Side-chain replacements in a minibinder for an FHA domain-containing protein

The target was the FHA domain-containing protein of Comamonas odontotermitis.

Target sequence: MLPELLVKDANAQLLHSLIVKDGLFSVGREPGCAIVLSSPDISRRHAAFTHSSHFGVLAVEDHGSKNGIFVNGLQMRRSVLYTGDVVRVGNYLIHVRTGSSGPPGMDSVAARREGRAGDVTL

Starting binder sequence: QEHDREYLLKRAMKLYKFIIRLAKKYPSSNSKQIIKLFKRKRKRAKNLNADQLKIALDIDSDYLEDFMKKQ

Structure prediction before any mutation:
């Protein structure tokens, strides 16, 4: 069952959602990121989510961002993530949901991998 | 191996318990969030297999190292 990331703004408005397949899913202001967040508080290549369906592990890592990432309110360099965890990037909240949404909706765009998947992706 | 899982689970529990203890010993504005987050990780780790525990230990041990550097 694939994780889903729900991207919400500071007003808790859902901006979009992504089904997290194997690989690395970047977060940042740069248009090529899997999750593009346009606020000036967000570094161009701010962070990345990594998912291995082989191991069943989802993690997030700060990629040297100016303002960091916050897992359930705590700034962390990287963290394993579970259902119900919330990652904050700038004023955006990214909620981790279990149970694949599986819906083929256009506003639920599957996340695009950028570059090579991490070493836990098989 | 199930014995490898049991060993890895004990190590993960020790890691998370130690982080919680340090947050109590060195109080900060983040202490409540640290305790809450790592208690949650302890609870979730009990359901992990050995491969998942290896990954969780590797990733979450970074927090301990970062915490110790800032003290």
């Amino acid at each position: 069952m694939l994780p889903e990331l729900l991207v919400k703004d500071a007003n808790a408005q859902l901006l979009h959602s992504l089904i997290v397949k194997d690989g690395l899913f970047s977060v940042g202001r740069e248009p090529g990121c899997a999750i593009v967040l346009s606020s000036p508080d967000i570094s161009r290549r701010h962070a990345a989510f990594t998912h291995s369906s082989h191991f069943g592990v989802l993690a997030v890592e700060d990629h040297g961002s100016k303002n960091g990432i916050f897992v359930n309110g705590l700034q962390m360099r990287r963290s394993v993530l579970y259902t119900g965890d919330v990652v904050r990037v700038g004023n955006y909240l990214i909620h981790v949901r279990t149970g694949s949404s599986g819906p083929p909706g256009m506003d639920s765009v599957a996340a695009r991998r950028e570059g090579r998947a991490g070493d836990v992706t098989l | 191996q199930e014995h490898d899982r049991e060993y890895l689970l004990k190590r993960a529990m020790k890691l998370y318990k130690f982080i919680i203890r340090l947050a109590k010993k060195y109080p900060s504005s983040n202490s409540k969030q640290i305790i809450k987050l790592f208690k949650r990780k302890r609870k979730r780790a009990k359901n992990l297999n050995a491969d998942q525990l290896k990954i969780a230990l590797d990733i979450d041990s970074d927090y301990l190292e970062d915490f110790m550097k800032k003290q």

All structures described here, and all gains, losses and neutral effects, were computed rather than measured.

The first mutant carried Q33K, in helix 2 of the binder, where the glutamine only grazed target residues N72, G73 and L74. In this variant, the predicted interaction with the target was strengthened. The lysine settled against target G73, although binder D62 stopped packing against target R78. Its long aliphatic stem probably reached this loop more easily than glutamine did. The mutant became the running best.

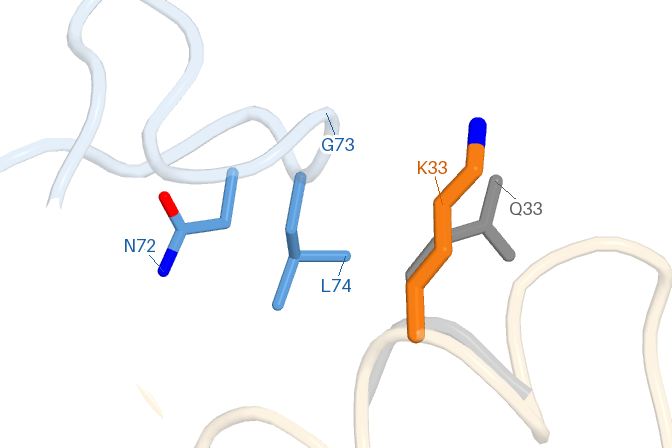
Q33K beside target N72, G73 and L74, with the old side chain in gray, the new one in orange and the target residues in blue. Each close-up shows one of several predicted models, with close polar atoms joined by dashes; the text goes by what most predictions agree on, which may be fewer bonds.

L37T + D60N altered a helix 2 leucine that lay against target N72, L74 and M76, and a helix 3 aspartate hydrogen-bonded to the backbone of target V80. For this pair, predicted binding suffered greatly. T37 barely reached target L74, N60 had no stable partner, and the binder shifted, gaining contacts with target T121 and L122 while its R40 and K41 lost their hydrogen bonds. Reduced hydrophobic cover and the lost charge were both plausible causes, and the pair was discarded.

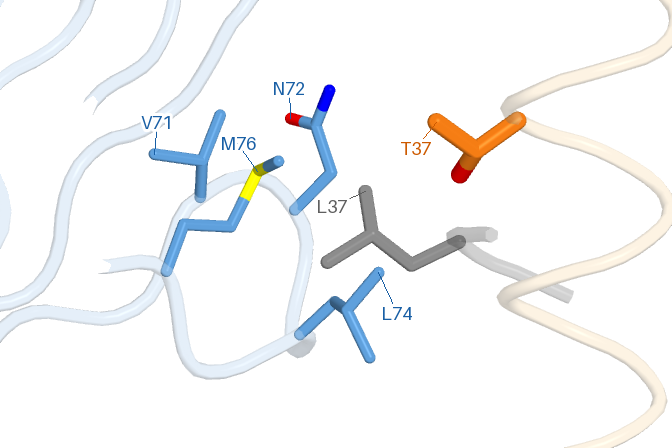
L37T with target V71, N72, L74 and M76.

L48D + Q52A replaced a loop leucine resting on target Y82 and a helix 3 glutamine that touched target F55 and V57 and hydrogen-bonded to the backbone of F55 and G56. With both in place, predicted binding fell sharply. Neither new residue held a steady contact, and the binder adopted a different pose. This end of the interface had probably lost its anchorage, though neither replacement could be blamed individually.

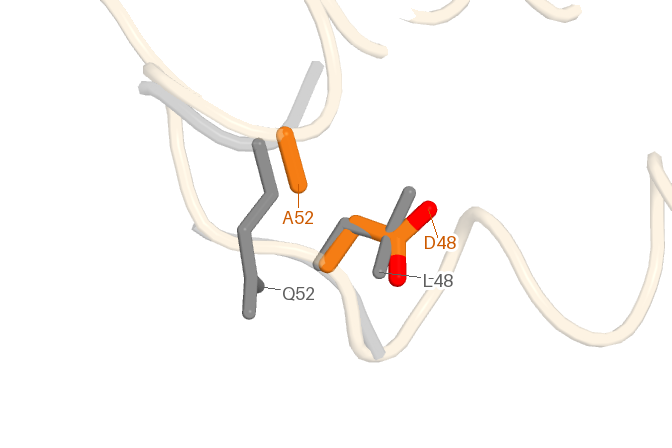
L48D + Q52A, with the old binder superimposed on the new pose.

D62W put tryptophan in place of a helix 3 aspartate that formed salt bridges with target R77 and R78. In the D62W variant, the modelled interaction was weakened. The indole lay against R78, but the salt bridges disappeared, as did the bonds from binder D58 to target R78 and from binder Q52 to target G56. Aromatic packing was apparently a poor substitute for negative charge beside these arginines.

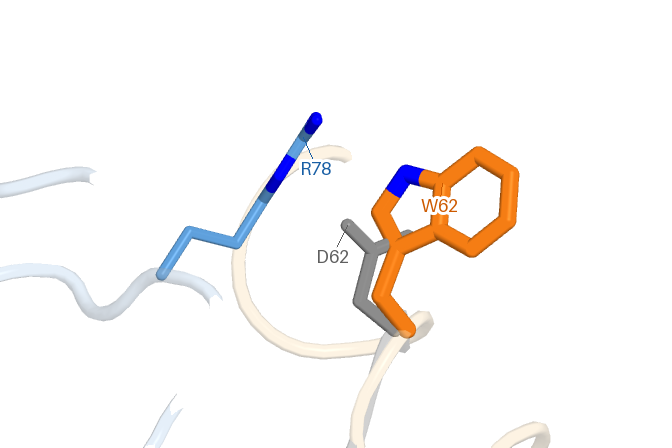
D62W with target R78, the old binder overlaid on the new pose.

D51N removed the charge from a helix 3 residue that sat against target F55. Here, predicted binding suffered. The asparagine kept that contact, while binder D60 lost its hydrogen bond to target V80. The local contacts did not explain the result.

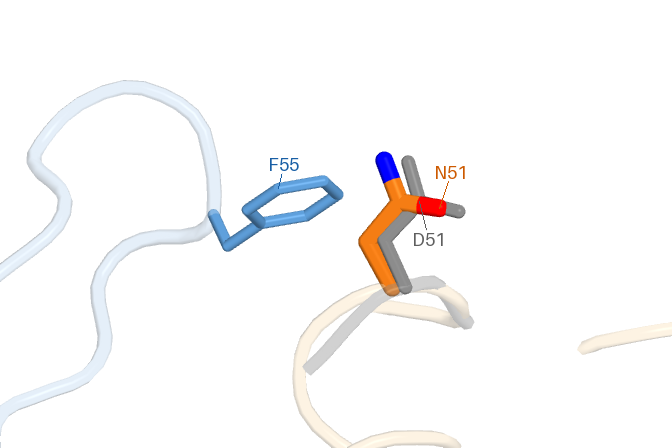
D51N next to target F55.

R40L replaced a helix 2 arginine that formed a salt bridge with target D85 and a hydrogen bond to the backbone of target T83. With R40L in place, computed binding fell. The leucine found no lasting contact, and binder K41 and D60 lost their hydrogen bonds to target V80. Binder R44 took over the bridge to D85 and binder Q52 bonded to target S101, but this seemingly did not make up for polar bonds that leucine could not form.

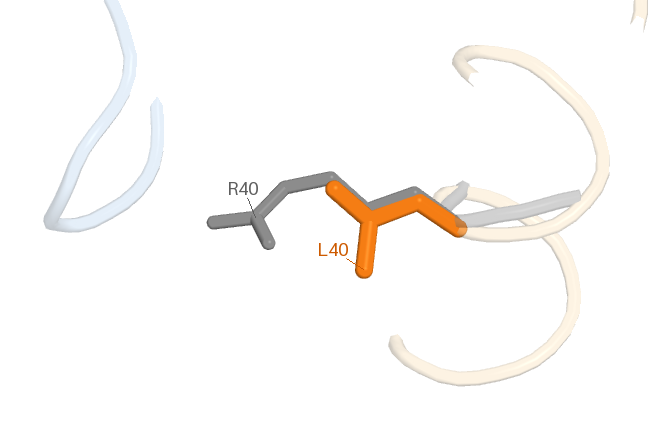
R40L, shown with the old binder aligned to the new pose.

D66E, made on a running best that still carried only Q33K, lengthened a helix 3 acid that formed a salt bridge with target R77. In the D66E variant, the predicted interaction was strengthened. In place of the bridge, the glutamate hydrogen-bonded to the backbone of R77 and lay along target M76 and R77, and binder D62 regained its packing against target R78. The extra methylene probably supplied the reach for this closer fit. Q33K + D66E became the running best.

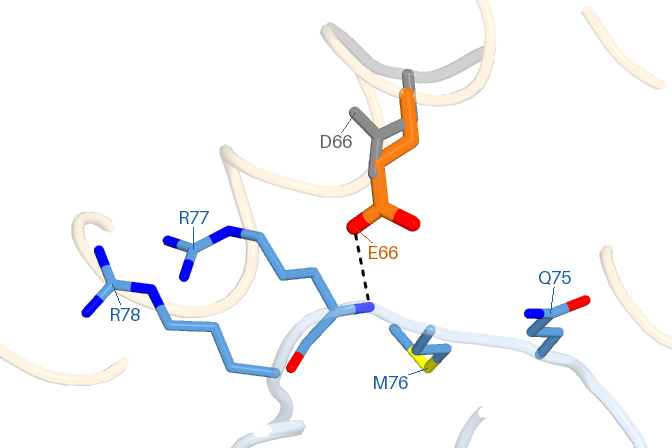
D66E with target Q75, M76, R77 and R78.

N30L introduced a hydrophobic side chain in helix 2, where the asparagine had rested against target L74. In this case, modelled binding suffered. Although two leucines might have been expected to pair well, L30 made no stable contact and the binder took up a different pose. A small polar residue may have better suited this position near the start of the helix.

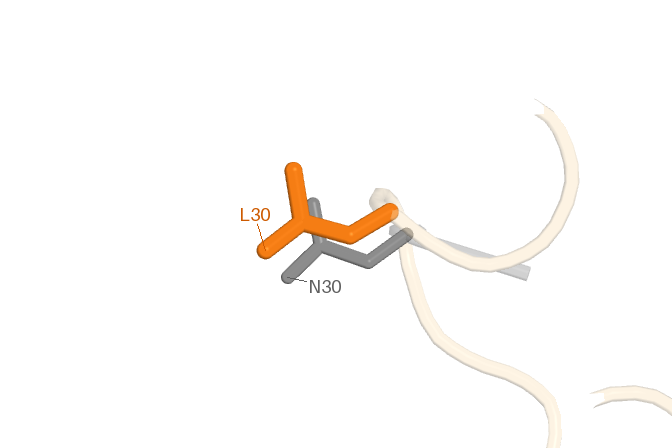
N30L, with the old binder laid over the new pose.

K33L + L48E exchanged the lysine lying against target G73 and the loop leucine, which by now only brushed target Y82. With these replacements in place, predicted binding fell steeply. L33 touched target G73 and L74, and E48 hydrogen-bonded to Y82. Elsewhere, binder Q52 and D60 lost their hydrogen bonds to target F55 and V80, and binder D62 its packing against target R78. The new contacts may have come at the expense of the wider fit, but the two replacements could not be judged separately.

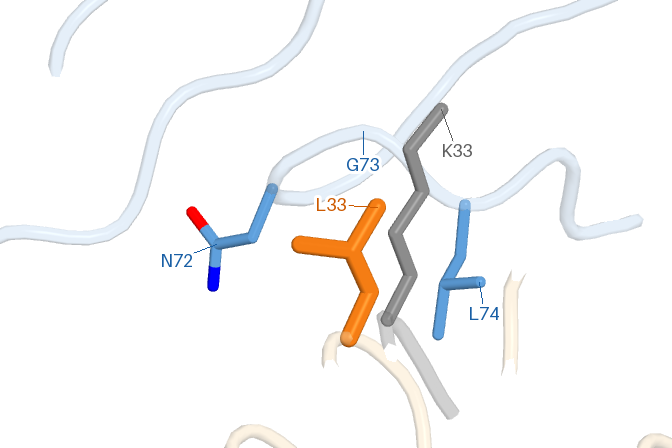
K33L beside target N72, G73 and L74.

I59V trimmed a helix 3 isoleucine seated on target R78, S79 and V80. In the I59V variant, the computed interaction was essentially preserved. Valine covered the same residues, although binder Q52 lost its hydrogen bond to target G56. The smaller branched side chain appeared sufficient for this strand, but it offered no advantage and was not kept.

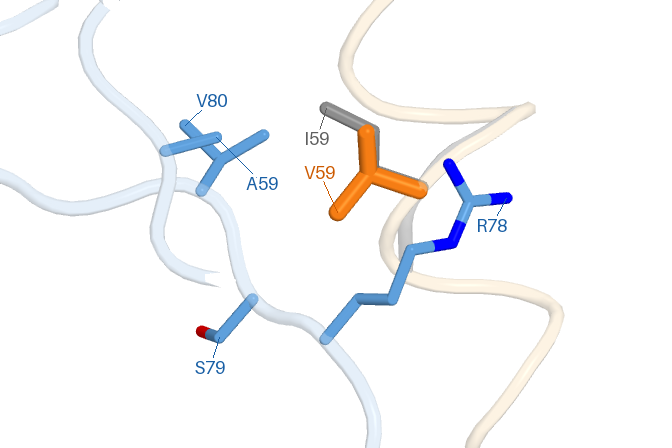
I59V with target A59, R78, S79 and V80.

I55T placed a hydroxyl group in helix 3, where the isoleucine contacted target F55 and V57. Predicted binding was largely unaffected. The threonine retained V57 and gave up F55, while binder L48 and Q52 gained contacts with target S101, which perhaps offset the loss. The running best kept isoleucine.

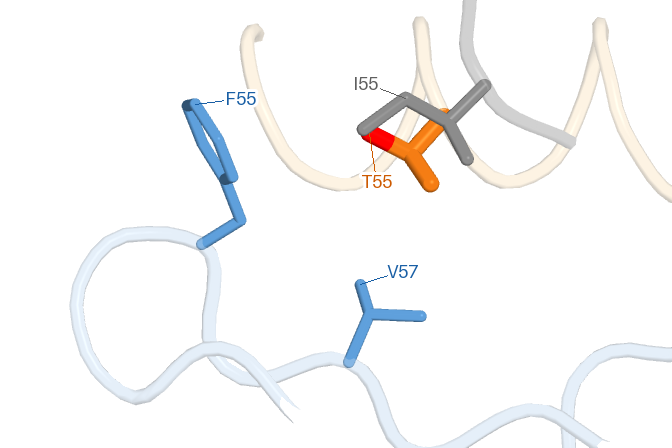
I55T beside target F55 and V57.

N30H + L48Q changed the asparagine that leaned on target L74 and the loop leucine at the edge of target Y82. With this pair in place, modelled binding fell a long way. Neither new side chain engaged the target steadily, the pose shifted, and binder Q52, D60 and E66 lost hydrogen bonds to the target backbone. Histidine, like leucine, may have been too bulky at position 30, although L48Q could equally have contributed.

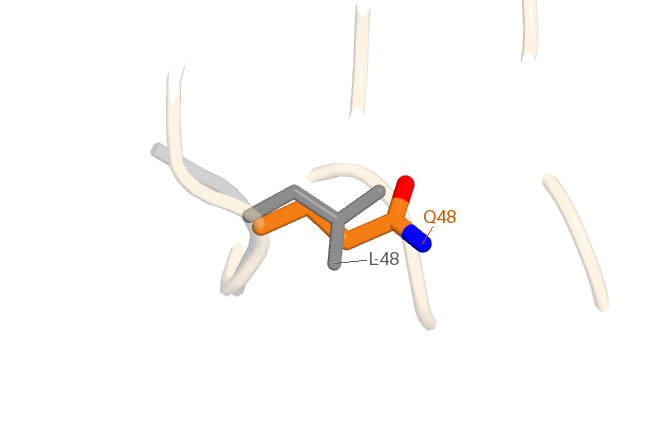
L48Q, with the old binder superimposed on the new pose.

D60Y substituted an aromatic ring for the helix 3 aspartate bonded to the backbone of target V80. In the D60Y variant, the predicted interaction was greatly weakened. The tyrosine also bonded to V80, and it added packing against target M76 and S79 and a hydrogen bond to S79. However, binder L37 lost its contact with M76, and binder R40 and K41 their hydrogen bonds to target T83 and S79. The ring probably made its own contacts by crowding out those of helix 2.

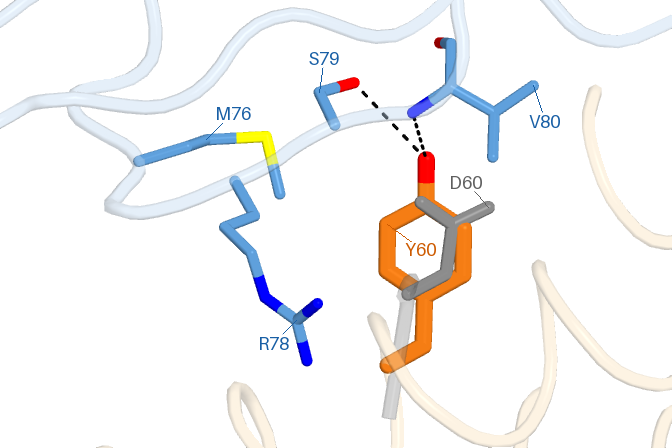
D60Y with target M76, R78, S79 and V80.

L37F + Y63F altered two binder residues that covered target L74 and M76 from helices 2 and 3, the leucine also touching target N72. For this combination, computed binding suffered. F37 extended its reach to target V71, but F63 held only M76, and binder K41 lost its hydrogen bonds to target S79 and V80. Binder Q52 exchanged a bond to target F55 for one to S101. Either added bulk at position 37 or the missing hydroxyl at 63 might have disturbed the fit.

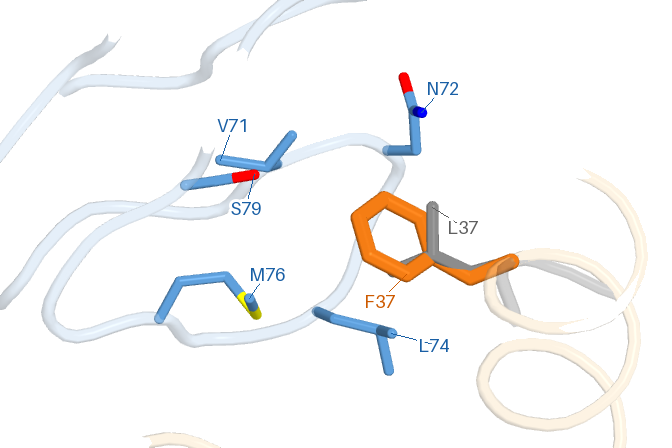
L37F with target V71, N72, L74, M76 and S79, the old binder overlaid on the new pose.

A45V + D60N enlarged a helix 2 alanine in marginal contact with target Y82 and neutralized the aspartate bonded to target V80. With both in place, predicted binding fell heavily. The complex could not be modelled with confidence, so no contacts could explain the result. Both mutants containing D60N had fared very poorly, which cast suspicion on it, but it was never tested alone.

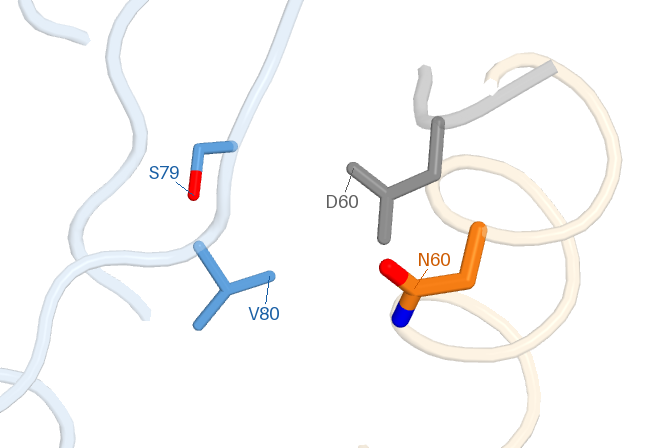
D60N near target S79 and V80.

N30D + R44I changed two helix 2 residues, the asparagine against target L74 and an arginine that lay on target Y82 and hydrogen-bonded to the backbone of target T83. In this variant, the predicted interaction was strengthened. D30 and I44 maintained the packing against L74 and Y82. The arginine's hydrogen bond was lost, as was that from binder D60 to target V80, and binder Q52 traded its bond to target F55 for one to S101. Isoleucine may have offered the ring a firmer nonpolar surface, or aspartate may have stabilized the start of the helix, but neither effect was isolated. Both replacements joined Q33K + D66E in the running best.

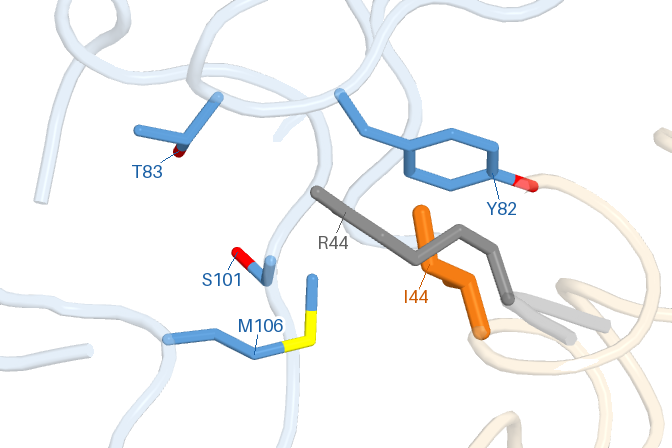
R44I with target Y82, T83, S101 and M106.

D62E lengthened the helix 3 acid that bridged target R77 and R78 and rested against the latter. Modelled binding was practically unaffected. The glutamate kept the salt bridges and moved its packing to R77, while binder N47 gained contact with target M106 and binder I59 lost contact with target V80. Taken with D62W, this suggested that charge mattered more than length here. The replacement was not adopted.

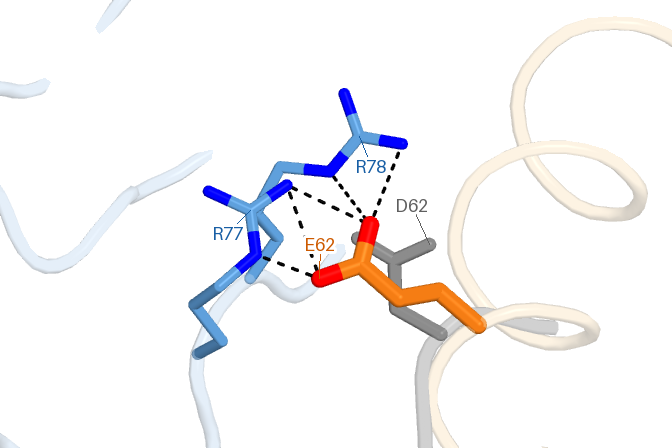
D62E beside target R77 and R78.

S29P + D62E combined the same replacement of the arginine-bridging aspartate with proline at a loop serine that had no stable target contact. With the two in place, predicted binding stayed about level. P29 likewise made no steady contact and E62 behaved as before, while binder K41 and I59 lost their contacts with target V80. The loop seemed to tolerate proline, and the running best was unchanged.

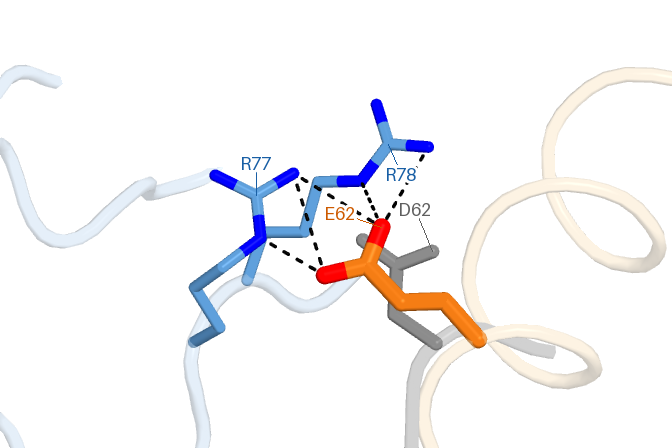
D62E in the S29P + D62E mutant, with target R77 and R78.

K41R + L64F replaced a helix 2 lysine, hydrogen-bonded to target S79 and the backbone of V80, and a helix 3 leucine without a steady target partner. In this variant, the computed interaction was broadly preserved. R41 kept those bonds and also touched target Y82, whereas F64 remained unengaged. Target L74 gained contact with binder K33 and L37 and lost it with binder Y63, while K33 lost a hydrogen bond to target G73 and binder D62 its packing against target R78. Arginine apparently served as an equivalent donor, but the pair was not retained.

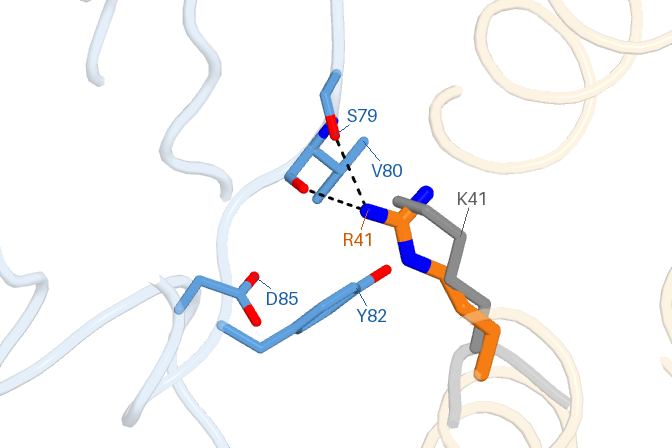
K41R with target S79, V80, Y82 and D85.

The best design overall therefore carried N30D + Q33K + R44I + D66E. It was predicted to bind far better than the starting design, and its interface was modelled with confidence.

Final binder sequence: QEHDREYLLKRAMKLYKFIIRLAKKYPSSDSKKIIKLFKRKRKIAKNLNADQLKIALDIDSDYLEEFMKKQ

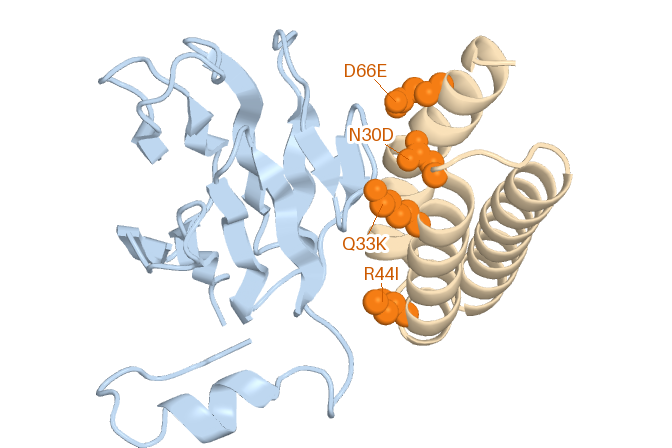
The whole final complex, with the target in pale blue, the binder in pale orange and the side chains that differ from the start as orange spheres.

The predictions favored a binder whose helices 2 and 3 combined compact nonpolar packing with well-placed charges. Binder I34, L37 and Y63 covered target L74 and M76, flanked by a small polar or acidic residue at position 30 and a lysine at 33 that reached target G73. Binder I44 and L48 lay against target Y82, and D51, Q52 and I55 held the region from target F55 to V57. Branched side chains suited binder positions 55 and 59, where threonine and valine, respectively, were tolerated. For the polar contacts, the predictions favored arginine at binder position 40 for target T83 and D85, a long basic donor at 41 for target S79 and V80, and acids at 58, 62 and 66 facing target R77 and R78. Either acid served at 62, whereas glutamate was preferred at 66.

The predictions disfavored leucine at binder positions 30 and 40, asparagine at 51, and large aromatic rings at 60 and 62, even when these made new contacts. Every mutant that replaced D60 or made L48 polar did much worse, although only D60Y was examined alone. Above all, they favored replacements that spared the hydrogen bonds from binder R40 and K41 and kept negative charge opposite the target's arginines.